The target was a nuclear transport factor 2 family protein from Roseateles.

Target sequence: MSTERIAFFIALETCVWQALTLGDVKAYKALLAPEFLGVYPSGFASLAENLTPFEQAPGFAPSYVLSEARIMELAPDLVMLSYKAVFQRVADAQAKAMYVSSLWRRQEGGNWVNIFSQDSLANAGTNEK

Starting minibinder: QKLKVYIYPLPSGNAPIPVNGGGEVEVTIVLNFPDDDDDDDDPFLAQIKQIYRILKNQFGVTPEEFKEILKEVLQ

Predicted complex (target, then binder):
């Protein structure tokens, strides 16, 4: 397993988090495939469905920490990255944690796009109940 | 607060992914940004620059370390 390959894919994922934090719609759209599927506790979302709340709620800028990254090499052009995200919205008193799996596919031009992402809620603190 | 990347071995039970690309090839990667007027036409180059900024600014990666990361991705 290559430490360098994991660093590359966590950096790709961080580009998505940075776009969300900054409200950078152009950067976000460039990182996701047109056929993107998101799977969230609230249900399924397409790229277009993710863009609607993104564009309607500017100014939200969560802090985040990504950790515990690992990859599965499914094919030369297809990599699944899994990691833990701990984040806190500015208005929230508590951080939240998720375990995330993101599927990255290399395009013919050599760039990578996110075609799938699934979130699982996790306990960011000890006593979340 | 510093960003941290934790790296773990692949879990057991993963499908094996051979990395046999047709011989041993030494790839020399040169980071060269000769023009700053525009580089928007190459989505690969744009993405590499974006990734480098993240790794440098949030993870403290040096240019030498980034060259090694690129070698592993481009093979």
């Amino acid at each position: 397993m290559s430490t360098e390959r994991i660093a590359f894919f966590i950096a790709l994922e961080t580009c998505v988090w940075q776009a969300l934090t900054l409200g950078d719609v152009k950067a976000y759209k460039a990182l996701l495939a047109p056929e993107f599927l998101g799977v969230y506790p609230s249900g399924f979302a397409s790229l277009a469905e993710n863009l609607t709340p993104f564009e309607q709620a500017p100014g939200f800028a969560p802090s985040y920490v990504l950790s515990e990254a690992r990859i599965m090499e499914l094919a030369p052009d297809l990599v699944m990255l899994s990691y833990k995200a701990v984040f806190q919205r500015v208005a929230d008193a508590q951080a939240k944690a998720m375990y995330v799996s993101s599927l990255w596919r290399r395009q013919e031009g050599g760039n990578w796009v996110n075609i799938f992402s699934q979130d699982s809620l996790a306990n960011a603190g000890t006593n979340e109940k | 607060q510093k960003l941290k990347v934790y790296i773990y071995p692949l879990p057991s039970g993963n499908a094996p992914i051979p990395v046999n690309g047709g011989g041993e090839v030494e790839v020399t990667i040169v980071l060269n940004f000769p023009d700053d007027d525009d580089d928007d036409d190459d989505p690969f180059l744009a993405q590499i620059k974006q990734i480098y900024r993240i790794l440098k600014n949030q993870f403290g990666v040096t240019p030498e370390e980034f060259k090694e990361i690129l070698k592993e991705v481009l093979q």

All structures and binding outcomes here were computed predictions, not measurements.

The first mutant was V73->I, in the binder's second helix, where valine lay against target F8. It was predicted to bind more strongly than the starting design and became the working design. The pose shifted, and isoleucine reached target R5 as well as F8, probably thanks to its extra carbon.

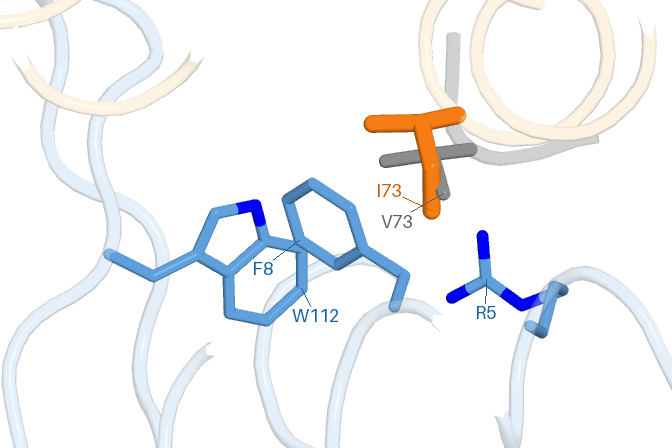
V73->I beside target R5, F8 and W112, with the old side chain gray, the new one orange and target residues blue. Each close-up shows one of several predicted models, with close polar atoms joined by dashes; the description keeps to bonds found in a majority of the models.

L74->Q changed the next residue, which had no steady target contact. With it in place, the binder fell far below the working design in the prediction. The pose shifted, but glutamine found no lasting partner either, so contacts did not explain the loss. Leucine may have supported the binder's own fold.

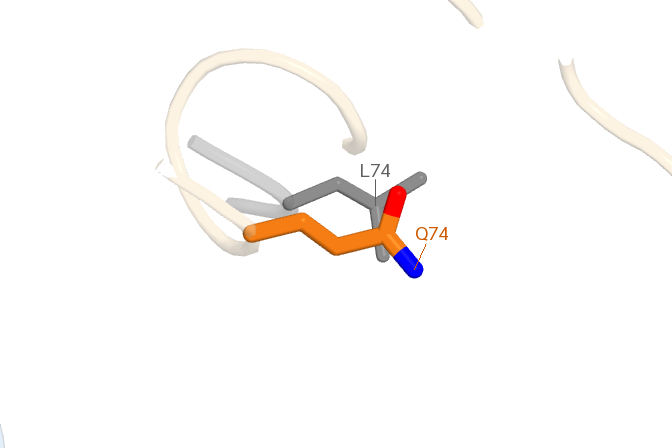
L74->Q, with no target residue close enough to draw.

I73->Q put an amide where isoleucine touched target R5 and F8. The modelling suggested that this hurt binding badly. Glutamine hydrogen-bonded to R5 and still met F8, while binder E72 gained contact with R5. Perhaps that did not repay the cost of holding a polar group against an aromatic ring.

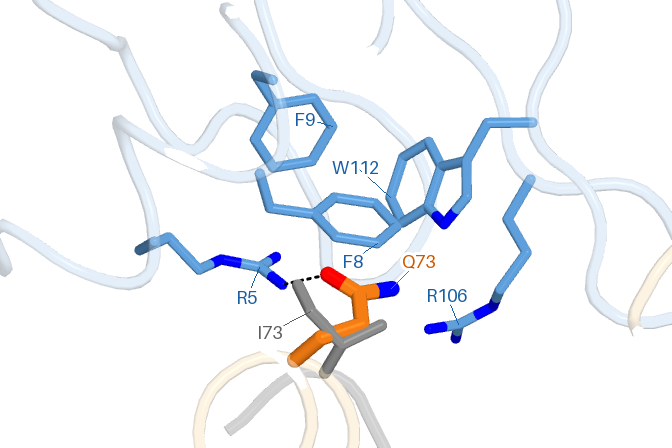
I73->Q near target R5, F8 and W112.

F44->W, I51->V and L55->E came together in the first helix. F44 had touched target G110, I51 had covered F8, A11 and L12, and L55 had met A7 and A11. The predicted verdict was a severely impaired binder. It had no reliable pose. Less bulk at 51 or a charge beside the alanines could have spoiled the nonpolar fit, but no change was isolated.

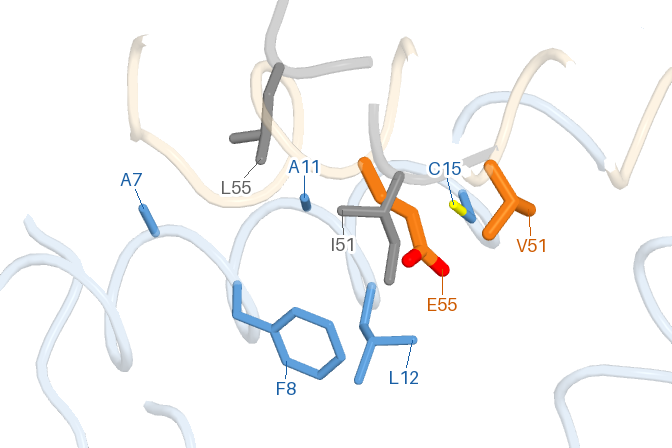
I51->V and L55->E overlaid on the earlier pose, near target A7, F8, A11 and L12.

Q47->A trimmed a first-helix glutamine that lay against target L12, N111 and W112 and hydrogen-bonded to the W112 backbone. For predicted binding, this was a large step backward. The binder could not be placed confidently, presumably because alanine offered neither the reach nor the hydrogen bond.

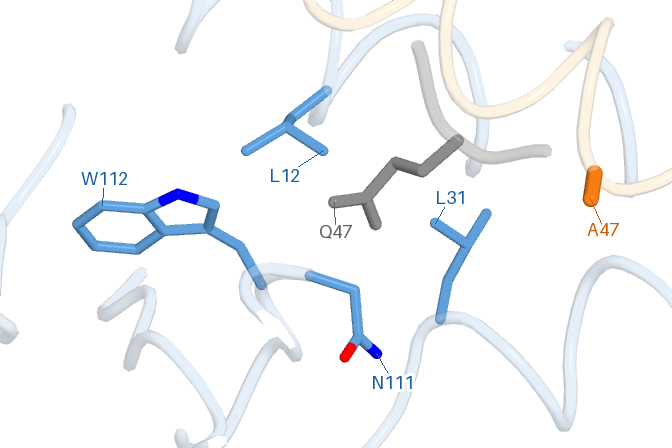
Q47->A overlaid on the earlier pose, near target L12, N111 and W112.

The next mutant combined Q47->D, at that same glutamine, with E72->L and I73->A, where the old residues touched target E4 and the R5/F8 pair, respectively. It was expected to bind far more weakly than the working design. No dependable pose emerged. Aspartate is shorter than glutamine and lacks its hydrogen-bond donor, which might have sufficed, though the other changes could have contributed.

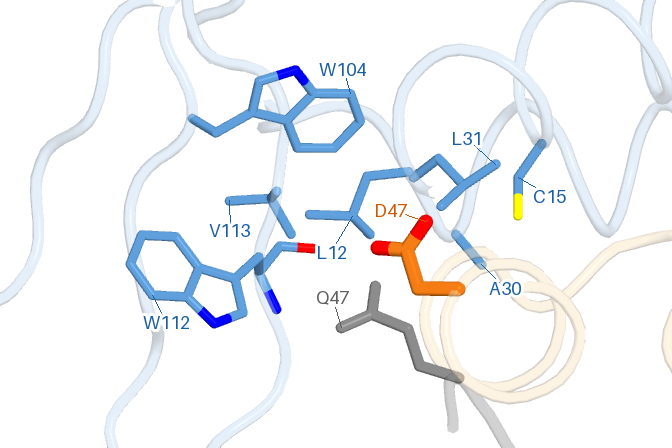
Q47->D overlaid on the earlier pose, near target L12 and W112.

P63->S replaced a second-helix proline with no lasting target contact. With serine there, the binder roughly matched the working design in the prediction. Serine also stayed off the target, and the change was not kept.

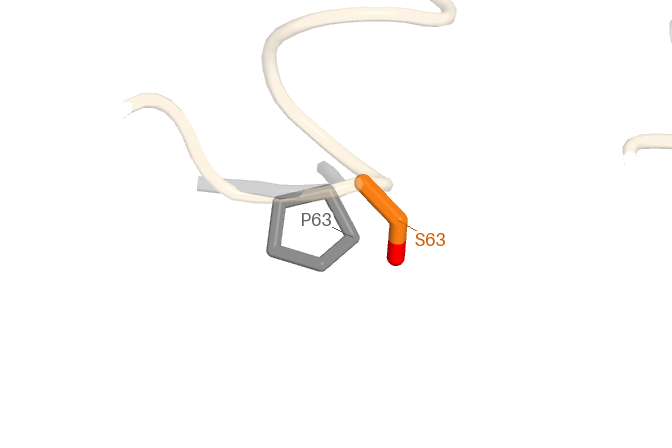
P63->S, with no target residue in drawing range.

F59->Y added a hydroxyl to a first-helix ring resting on target I10 and T14. This appeared to help modelled binding, and it joined the working design. Tyrosine lost the I10 contact but stayed against T14 and hydrogen-bonded to it. A ring with a polar tip probably suited threonine, which has both a methyl and a hydroxyl.

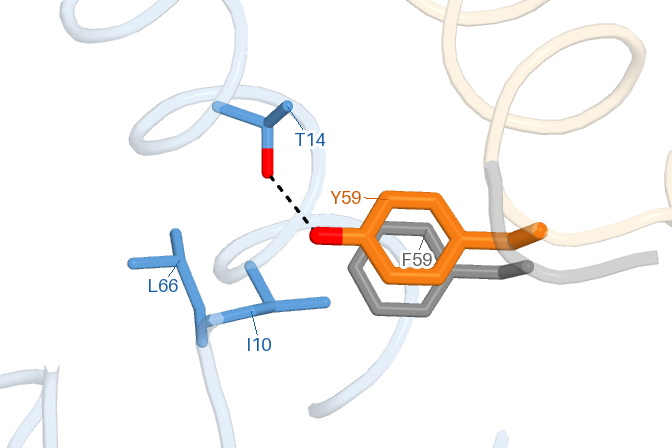
F59->Y beside target I10, T14 and L66.

Q75->R changed the binder's last residue, which had no steady partner on the target. The computed verdict was an equivalent binder. Arginine found no partner either, and it was not retained.

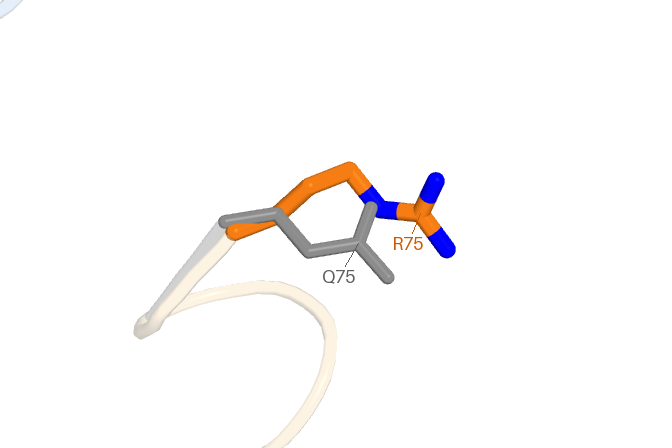
Q75->R, with no target residue near enough to show.

Q47->F, I48->L and I69->L followed as one mutant. Q47 had bonded to the target's W112 backbone, I48 had grazed F8, and I69, in the second helix, had contacted E4, A7 and F8. In predicted binding, the set was a major setback. Its placement was uncertain. Phenylalanine could not supply glutamine's hydrogen bond, a plausible cause, but the leucines were never tested separately.

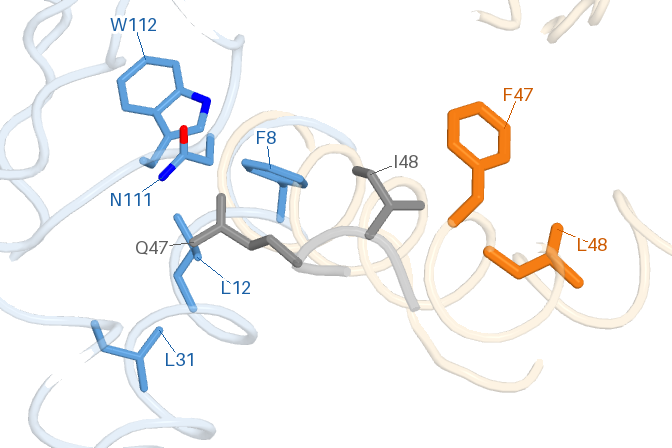
Q47->F and I48->L overlaid on the earlier pose, near target F8, L12 and W112.

I73->G removed the side chain lying on target R5 and F8. Binding was expected to be on par with the working design, which stayed unchanged. Glycine only brushed R5, F8 and W112, but binder Y59 reached target I10, while binder E72 touched R5, hydrogen-bonded to S2 and escaped the like charge of E4. These adjustments may have offset the lost packing, without the cost of glutamine's polar group.

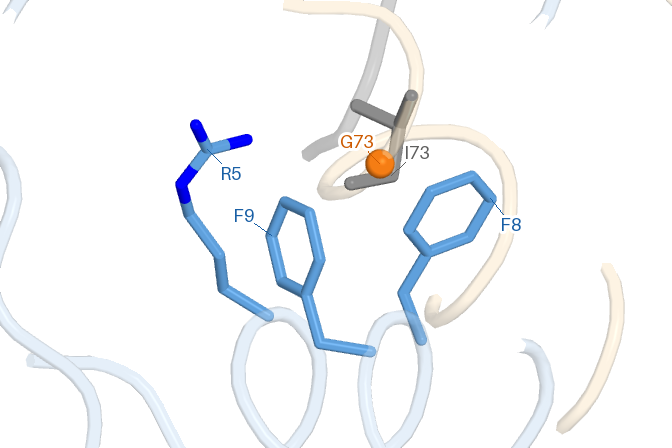
I73->G near target R5, F8 and F9.

Y6->V, P9->H and Q75->R changed three binder loop residues, none in steady contact with the target. With all three in place, the binder was predicted to do about as well as the working design. The new residues also made no lasting contacts, and the set was not adopted.

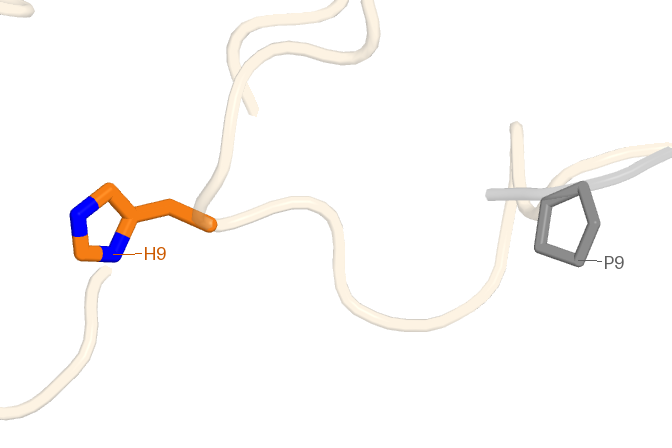
P9->H with the old binder overlaid on the new pose and no target residue in range.

P9->H was then tried alone, at the same noncontacting loop position. According to the prediction, it harmed binding greatly. No trustworthy pose was found. Proline may have shaped the loop, but contacts explained neither this loss nor why the previous mutant tolerated histidine.

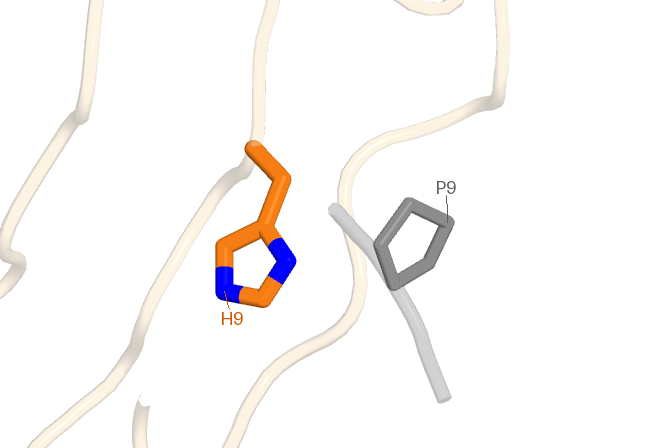
P9->H overlaid on the earlier pose, with no target residue in range.

P43->R, I54->Y and I69->D were combined next. P43 had touched target N111, I54 had sat among A11, T14, C15 and Q18, and I69 had met E4, A7 and F8. The prediction was a greatly impaired binder. Its pose was unresolved. Tyrosine might have crowded its site, or aspartate been repelled by E4, but the blame could not be divided.

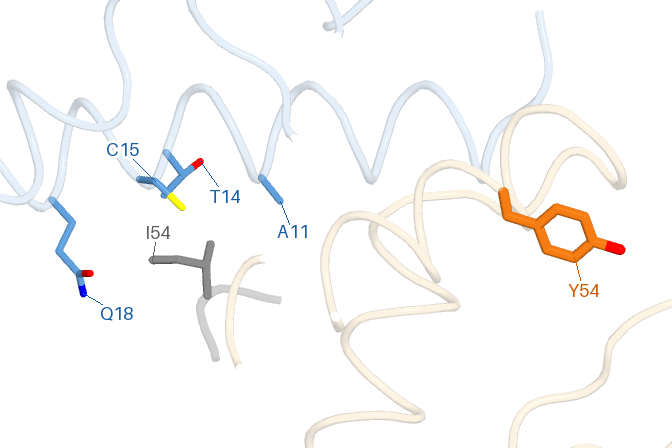
I54->Y overlaid on the earlier pose, near target A11, T14, C15 and Q18.

I54->S put a small polar residue into that first-helix position facing target A11, T14, C15 and Q18. Modelled binding dropped far below that of the working design. There was no convincing pose, probably because serine left a largely nonpolar patch uncovered.

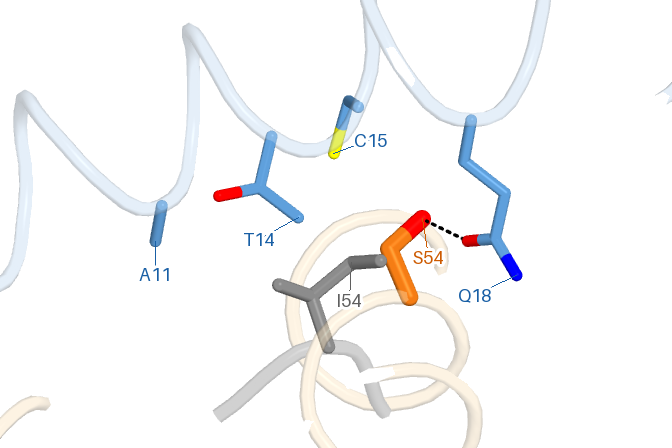
I54->S near target A11, T14, C15 and Q18.

I54->V shortened the same isoleucine by one carbon. This mutant was expected to bind about as well as the working design and was not kept. Valine lost target Q18 but held A11, T14 and C15, suggesting that branched, nonpolar coverage of those residues was what mattered.

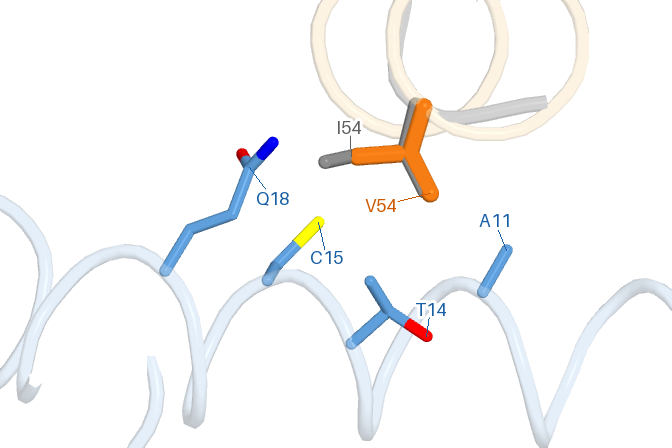
I54->V beside target A11, T14, C15 and Q18.

F44->L, Q50->I and Y59->F altered first-helix residues touching target G110, C15 and T14, respectively. With these changes, the binder was predicted to underperform the working design by a wide margin. It could not be positioned reliably. Phenylalanine gave up the T14 hydrogen bond, but earlier designs had docked without it, so the other changes probably contributed.

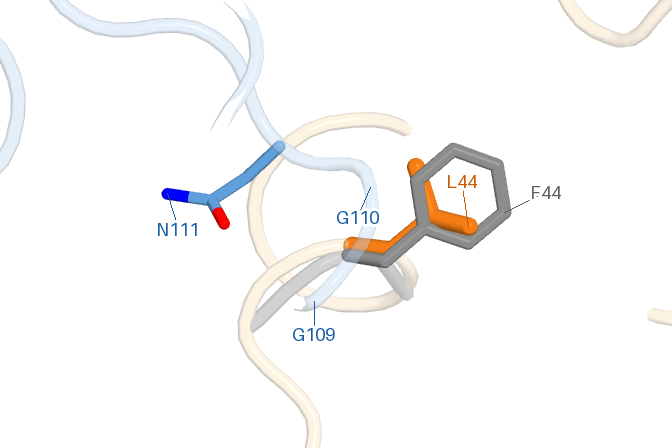
F44->L near target G109, G110 and N111.

Y6->V, I73->G and Q75->R were made together. Only I73 had steadily touched the target, at R5 and F8. The combination appeared to help predicted binding and became the working design. V6 stayed off the target and G73 barely met it, but R75 formed a salt bridge with target E73 and lay against R5 despite their like charges. Binder Y59 reached target I10, and binder E72 touched R5 and lost its close charge repulsion with E4. Glycine may have freed the tail to place arginine, since neither change helped alone, although a role for Y6->V could not be excluded.

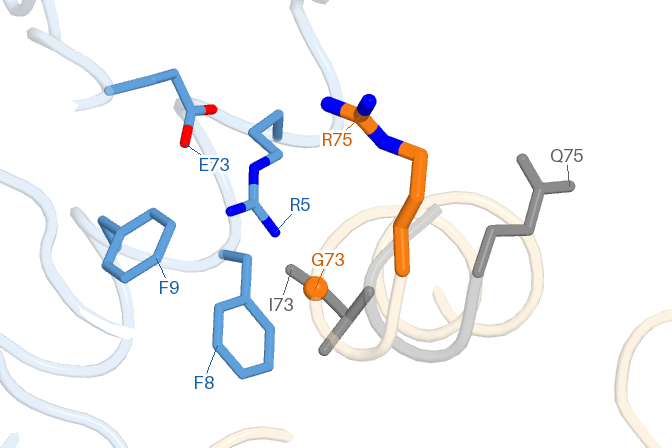
I73->G and Q75->R near target R5, F8 and E73.

That mutant was the best overall, with a confidently modelled interface and far better predicted binding than the start. It carried Y6->V, F59->Y, G73 in place of the interim isoleucine, and Q75->R.

Final sequence: QKLKVVIYPLPSGNAPIPVNGGGEVEVTIVLNFPDDDDDDDDPFLAQIKQIYRILKNQYGVTPEEFKEILKEGLR

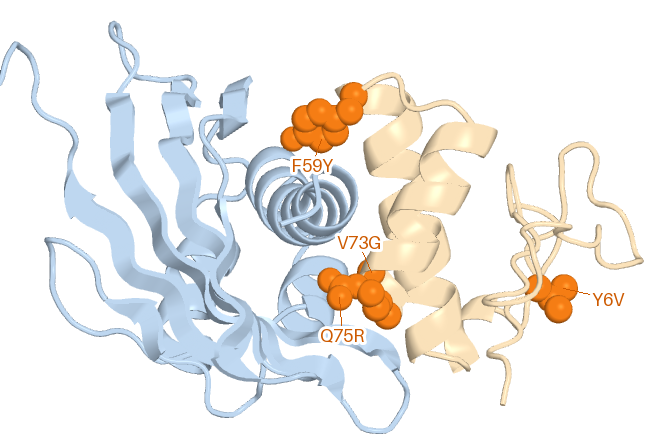
The final complex, with the target pale blue, the binder pale orange and side chains differing from the start as orange spheres.

Overall, the predictions favored nonpolar coverage of the target helix bearing F8, A11, L12, T14 and C15, with hydrogen bonds around it. Binder I51, L55 and I69 supplied much of that coverage, though they were only changed in groups, and position 54 accepted isoleucine or valine. Glutamine was favored at 47 for the target's W112 backbone, and tyrosine at 59 for T14. Binder F44, Q50 and Q58 met target G110, C15 and Y64, but their individual value was untested. At the tail, the models preferred isoleucine over valine at 73 against target R5 and F8, or better still glycine there, alongside V6 and an R75 reaching target E73. They argued against replacing Q47, putting serine at 54 or glutamine at 73, and assuming that noncontacting residues such as binder L74 and P9 were free to change.